# Fitting an antibody to an acidic site on a CdiI immunity protein domain

A surface rich in carboxylates poses a chemical problem: a binder that covers these groups displaces their water and must offer polar partners in return. The target here, a CdiI immunity protein domain-containing protein from Cyanobacteriota, mixes such groups with exposed backbone and hydrophobic side chains. Every structure and effect described is computed rather than measured.

Target sequence: MTAFLEAFWHGEGIGDGGDLEEALQAYVEVKPDDDDWPAACAAEGAEPRIERFASFEAYLDNEDALEVIPVSAQMIVDALAQRSA

Starting antibody Fv: VH: EVQLLESGGGLVQPGGSLRLSCAASGFTFRSYYMSWVRQAPGKGLEWVSSITRSGSFTYYADSVKGRFTISRDNSKNTLYLQMNSLRAEDTAVYYCARISFSGPPRGMIFDVWGQGTTVTVSS VL: QAVLTQPASLSASPGASASLTCTLRSGISVGGKHIYWYQQKPGSPPQYLLRYYSDSDKQQGSGVPSRFSGSKDASANAGILLISGLQSEDEADYYCMIWHDLSNVFGGGTKLTVL

Numbering runs sequentially along each chain. At the start, heavy-chain Thr52, Arg53 and Ser54 in CDR-H2 surround target Asp16, while heavy-chain Phe57 lies against target Phe4 and Phe56. Heavy-chain Arg106 and light-chain Trp99 and Leu102 meet the target around Glu57 to Glu63. This design is the first running best.

## Variant 1

Heavy-chain Tyr33 to Phe with Arg53 to Ser is flagged as probably neutral for predicted affinity. Tyr33 only grazes the target, whereas Phe33 settles against its Phe4, Phe56 and Tyr59. Ser53 hydrogen-bonds to target Asp16 but gives up arginine's salt bridges to Glu6 and Asp16. Better aromatic packing may offset the lost charge pairing. Neither substitution is kept.

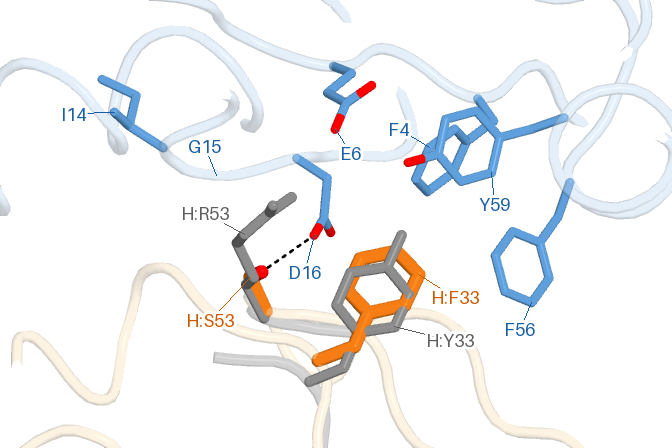
Heavy-chain Tyr33 to Phe and Arg53 to Ser, with old side chains gray, new ones orange, and target residues including Glu6, Asp16 and Phe56 blue. Each close-up shows one of several predicted models, with close polar atoms joined by dashes; a bond that most other predictions lack is treated as absent in the text.

## Variant 2

With heavy-chain Ser54 to Arg and light-chain Leu102 to Asp installed, the binder is predicted to be far inferior. Ser54 normally hydrogen-bonds to target Asp16, and Leu102 rests on target Glu57, Leu60 and Asp61. The variant cannot be placed reliably, but arginine may crowd the first site and aspartate may be repelled at the second.

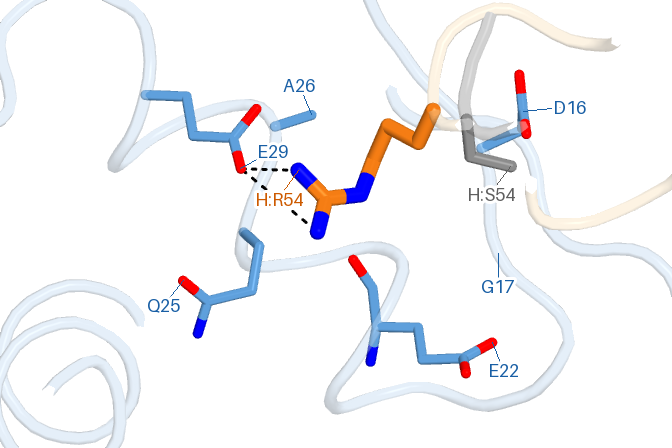
Heavy-chain Ser54 to Arg near target Asp16, Glu22 and Gln25.

## Variant 3

As a variant of the running best, heavy-chain Arg30 to Lys with Tyr33 to Arg is computed to be a much weaker binder. Lys30 loses arginine's salt bridge to target Glu29. Arg33 gains one to target Glu6, along with a hydrogen bond to target Tyr59, but a charge in such aromatic surroundings may cost more than it returns.

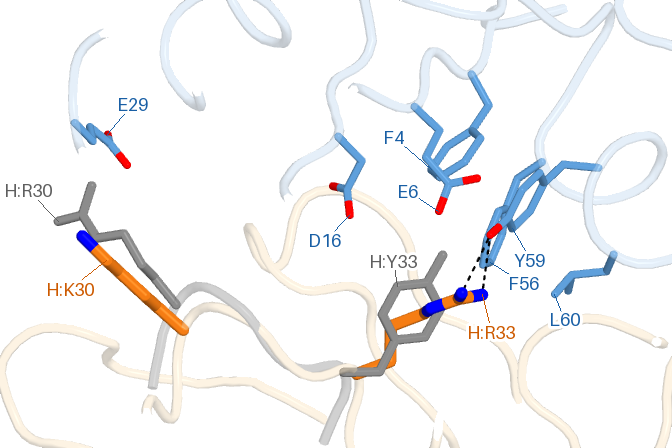
Heavy-chain Arg30 to Lys and Tyr33 to Arg with target Glu6, Glu29 and Tyr59.

## Variant 4

Assessed for binding, heavy-chain Thr52 to Arg with Phe57 to Ser is predicted to hold the target far less strongly than the running best. No dependable pose emerges. Plausibly, arginine cannot fit where threonine hydrogen-bonds to target Asp16, and serine cannot cover target Phe4, Gly17, Gly18 and Phe56 as the ring does.

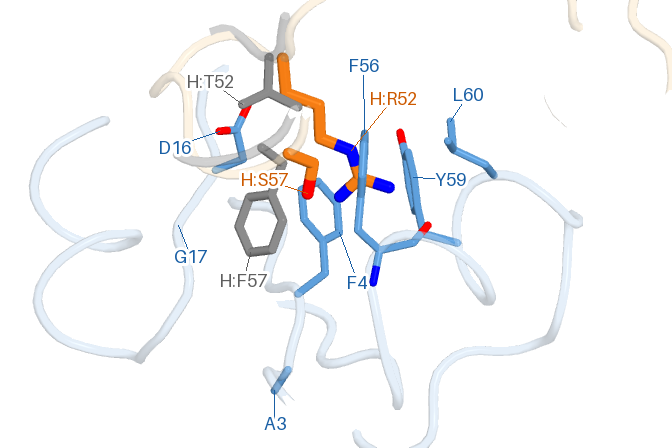
Heavy-chain Thr52 to Arg and Phe57 to Ser, overlaid on the earlier design's pose, with target Phe4, Asp16 and Phe56.

## Variant 5

Introducing heavy-chain Ser31 to Thr and Thr52 to Ser raises predicted affinity. In CDR-H1, Ser31 scarcely reaches target Ile14, but Thr31, a methyl group larger, packs against it. Ser52 keeps the hydrogen bond to target Asp16 while giving up contact with target Phe56. Elsewhere, light-chain Trp99 gains a hydrogen bond to target Asp61. The new hydrophobic contact may help, though neither substitution is tested alone. Both pass into the new running best.

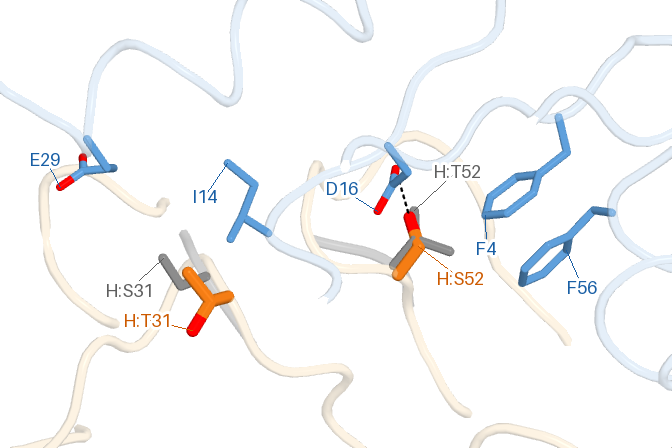
Heavy-chain Ser31 to Thr and Thr52 to Ser with target Ile14, Asp16 and Phe56.

## Variant 6

Heavy-chain Arg30 to His with Phe57 to Asn is flagged for a large predicted loss of affinity. The new contacts are uncertain. Histidine, shorter and mostly uncharged, is probably a poorer partner for target Glu29, and polar asparagine is unlikely to replace a ring lying against target Phe4 and Phe56.

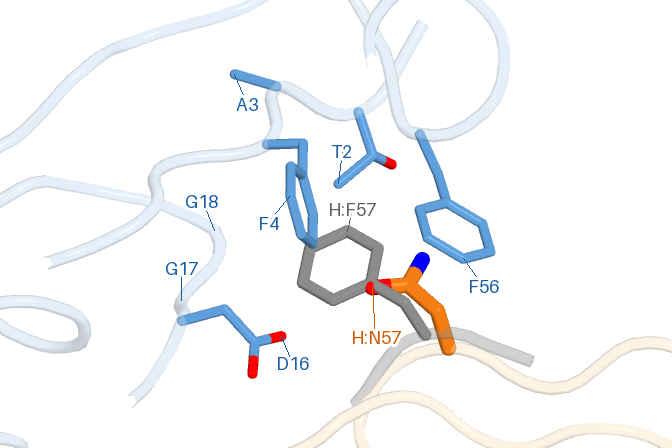
Heavy-chain Phe57 to Asn with target Phe4, Gly17, Gly18 and Phe56.

## Variant 7

With heavy-chain Ser54 to Lys and Pro104 to Thr in place, the binder is expected to prove much poorer. The substitutions remove a hydroxyl partner of target Asp16 and a CDR-H3 proline that touches target Asn62, and no trustworthy pose results. As in variant 2, a long cation may not fit the serine's place, although losing proline could also loosen its loop.

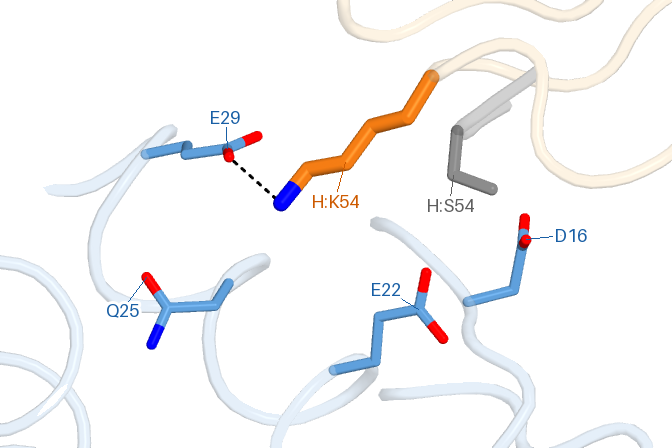
Heavy-chain Ser54 to Lys near target Asp16, Glu22 and Glu29.

## Variant 8

Heavy-chain Tyr33 to Trp with Ser52 to Gly makes a weaker predicted binder than the running best. Trp33 keeps contact with target Phe56, reaches Phe4 and hydrogen-bonds to Asp16, while Gly52 loses serine's bond to that aspartate. Heavy-chain Phe57 and Tyr59 also lose contact with target Phe56 and Leu60, respectively, suggesting that the gains come at the expense of neighboring packing.

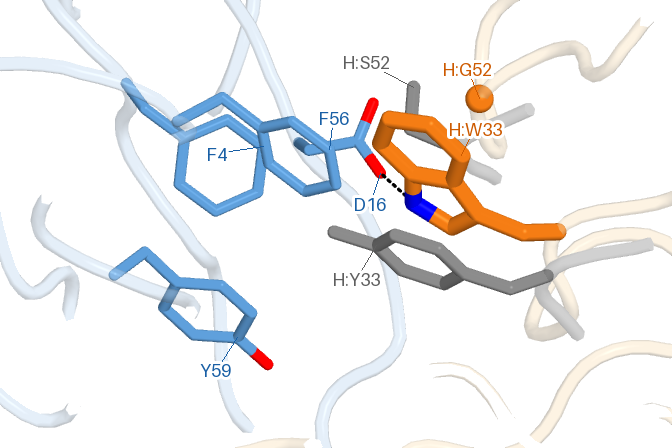
Heavy-chain Tyr33 to Trp and Ser52 to Gly with target Phe4, Asp16 and Phe56.

## Variant 9

When heavy-chain Arg53 to Ser with Ser54 to Arg is assessed, modelled binding falls far below that of the running best. The exchange preserves net charge but removes the side chains that pair with target Glu6 and Asp16, and the pose is unresolved. Because Ser53 is tolerated in variant 1, suspicion falls mainly on Arg54.

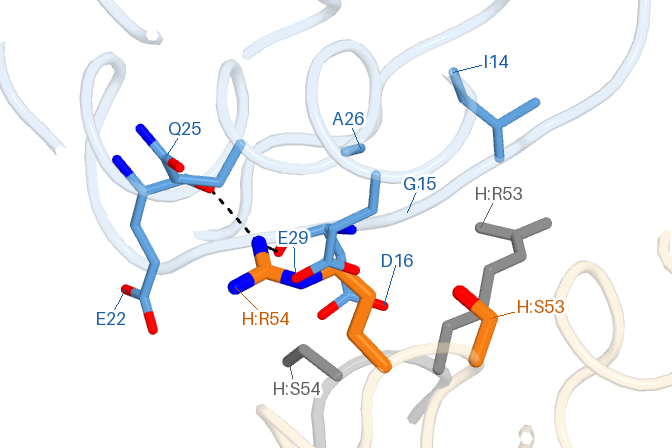
Heavy-chain Arg53 to Ser and Ser54 to Arg with target Ile14, Asp16 and Glu22.

## Variant 10

Introducing heavy-chain Ser56 to Tyr and light-chain Leu102 to His sharply lowers predicted affinity. Tyr56 forfeits serine's hydrogen bond to target Glu22 and finds no lasting contact. His102 still touches target Glu57 and adds a hydrogen bond to Asp61, so the heavy-chain substitution seems the likelier cause.

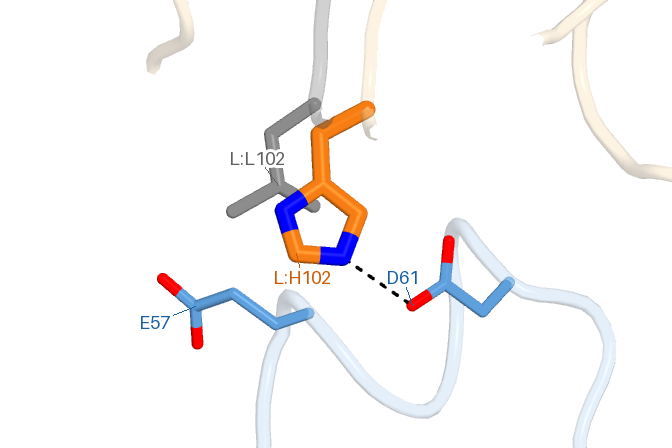
Light-chain Leu102 to His with target Glu57 and Asp61.

## Variant 11

Heavy-chain Arg53 to Trp with Ser56 to Ala is flagged for a steep drop in computed affinity. Trp53 lies along target Gly13 to Asp16 but cannot form arginine's salt bridge to Glu6, and Ala56 has no hydroxyl for target Glu22. Packing apparently does not compensate for depriving these carboxylates of partners.

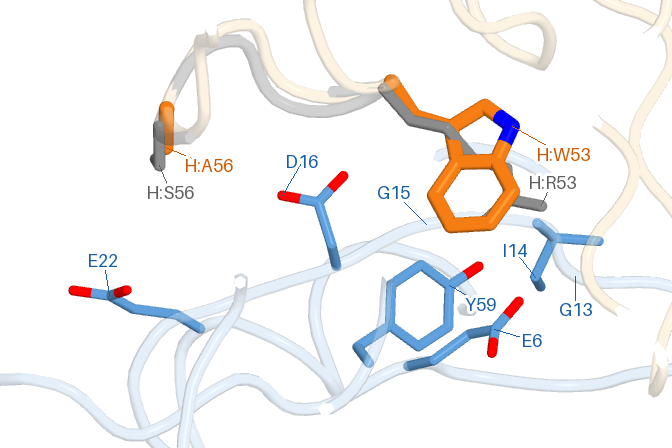
Heavy-chain Arg53 to Trp and Ser56 to Ala with target Glu6, Asp16 and Glu22.

## Variant 12

With heavy-chain Ser52 to Asn and Tyr59 to Trp installed, a far inferior binder is predicted. Ser52 normally bonds to target Asp16, and heavy-chain Tyr59 rests on target Phe56 and Leu60. Both replacements are larger and may overfill their sites, but there is no reliable pose to confirm this.

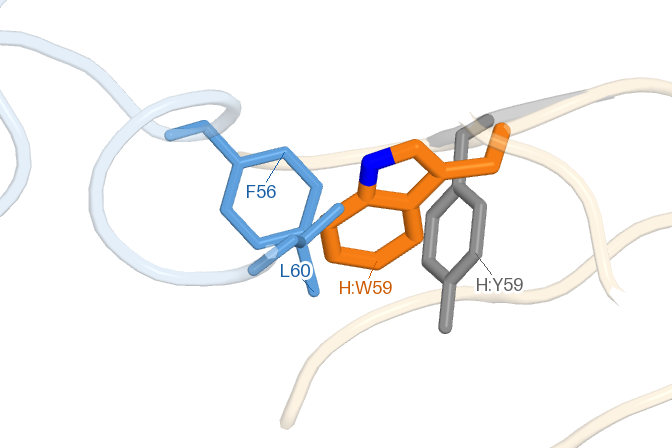
Heavy-chain Tyr59 to Trp, overlaid on the earlier design's pose, with target Phe56 and Leu60.

## Variant 13

As a variant of the running best, heavy-chain Arg53 to Met with Phe57 to Ser is a much weaker predicted binder. Methionine lacks the charge that pairs with target Glu6. As with each earlier removal of the Phe57 ring, the binding geometry becomes uncertain, which suggests that the ring anchors the loop.

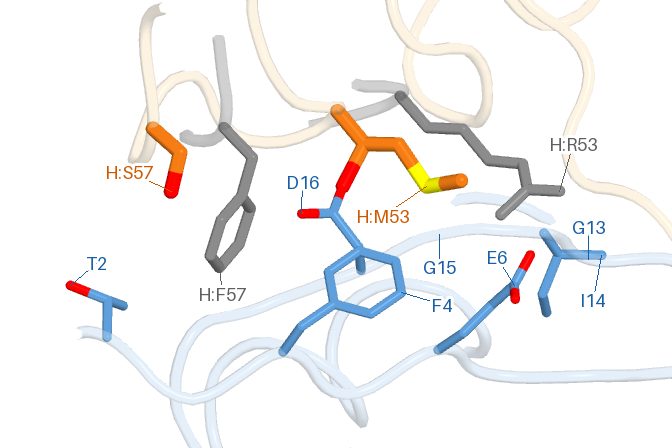
Heavy-chain Arg53 to Met and Phe57 to Ser with target Phe4, Glu6 and Asp16.

## Variant 14

Assessed against the target, heavy-chain Thr58 to Ser with light-chain Leu102 to Tyr is predicted to bind more strongly than the running best. Heavy-chain residue 58 only brushes target Phe56 in either form. Tyr102 keeps leucine's contact with target Glu57, and both packs against and hydrogen-bonds to Asp61. That is the more evident explanation, though an effect of Ser58 cannot be excluded. Both substitutions are carried forward.

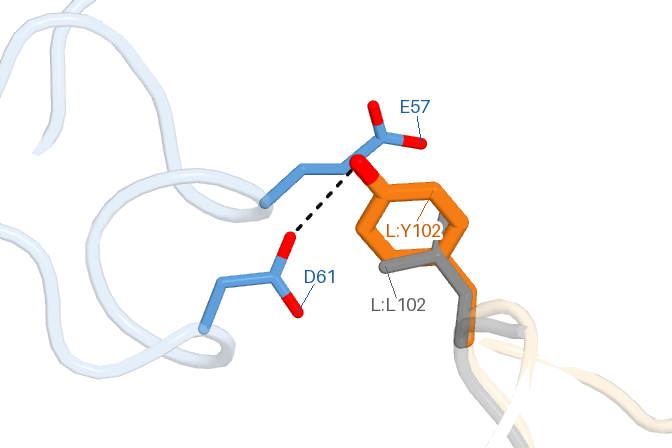
Light-chain Leu102 to Tyr with target Glu57 and Asp61.

## Variant 15

Introducing heavy-chain Tyr33 to Phe and light-chain Lys33 to Tyr raises predicted affinity. Without its hydroxyl, the heavy-chain ring packs against target Tyr59 as well as Phe56. Unlike in variant 1, heavy-chain Arg53 is present, and it gains a salt bridge to target Asp16. Light-chain residue 33 makes no consistent contact before or after, so any contribution from it is unexplained. Both substitutions are kept.

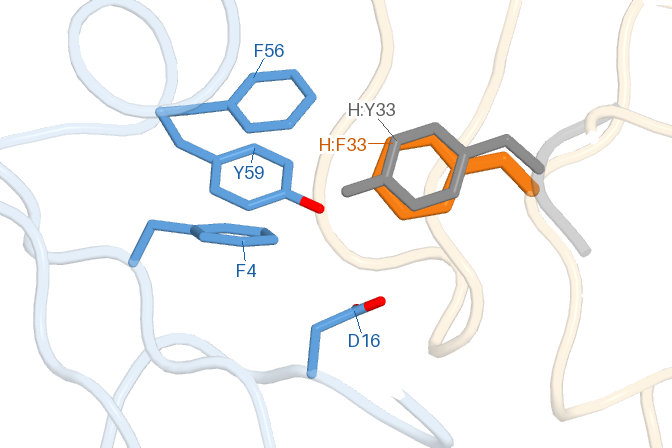
Heavy-chain Tyr33 to Phe with target Phe4, Asp16, Phe56 and Tyr59.

## What the target asks of a binder

Variant 15 is the overall best, with far stronger predicted binding than the start. It carries heavy-chain Ser31 to Thr, Tyr33 to Phe, Thr52 to Ser and Thr58 to Ser, with light-chain Lys33 to Tyr and Leu102 to Tyr.

Final design: VH: EVQLLESGGGLVQPGGSLRLSCAASGFTFRTYFMSWVRQAPGKGLEWVSSISRSGSFSYYADSVKGRFTISRDNSKNTLYLQMNSLRAEDTAVYYCARISFSGPPRGMIFDVWGQGTTVTVSS VL: QAVLTQPASLSASPGASASLTCTLRSGISVGGYHIYWYQQKPGSPPQYLLRYYSDSDKQQGSGVPSRFSGSKDASANAGILLISGLQSEDEADYYCMIWHDYSNVFGGGTKLTVL

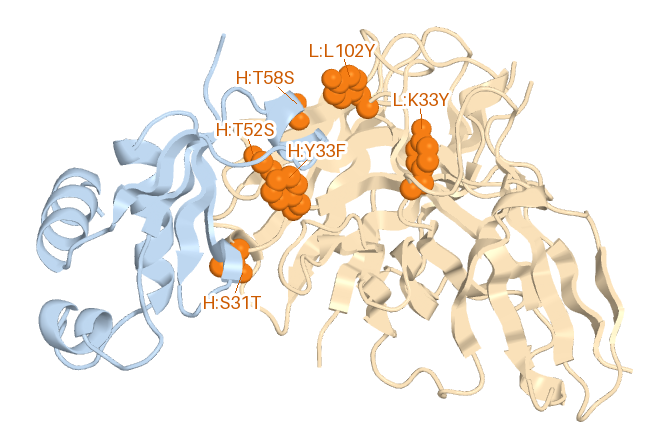
The final complex, with the target pale blue, the binder pale orange, and side chains that differ from the start as orange spheres.

The predictions favor a well-placed partner for each contacted carboxylate. On the heavy chain, that means small hydroxyl side chains at 52 and 54 for target Asp16 and at 56 for Glu22, with arginine at 53 for Glu6 and Asp16 and at 30 for Glu29. Light-chain Trp99 and Tyr102 serve target Asp61. Heavy-chain Arg106, never varied, bonds to target Asn62 and nearby backbone.

For packing, they favor heavy-chain Phe33, Phe57 and Tyr59 against the target's aromatic patch, and heavy-chain Thr31 against target Ile14.

Because substitutions come in pairs, the warnings for single positions are inferences. On the heavy chain, the predictions argue against larger side chains at 52, 54 and 56, loss of the hydroxyls there, a charge at 33, and loss of the ring at 57. Acidic as this site is, no variant that places arginine or lysine at a new position improves predicted binding.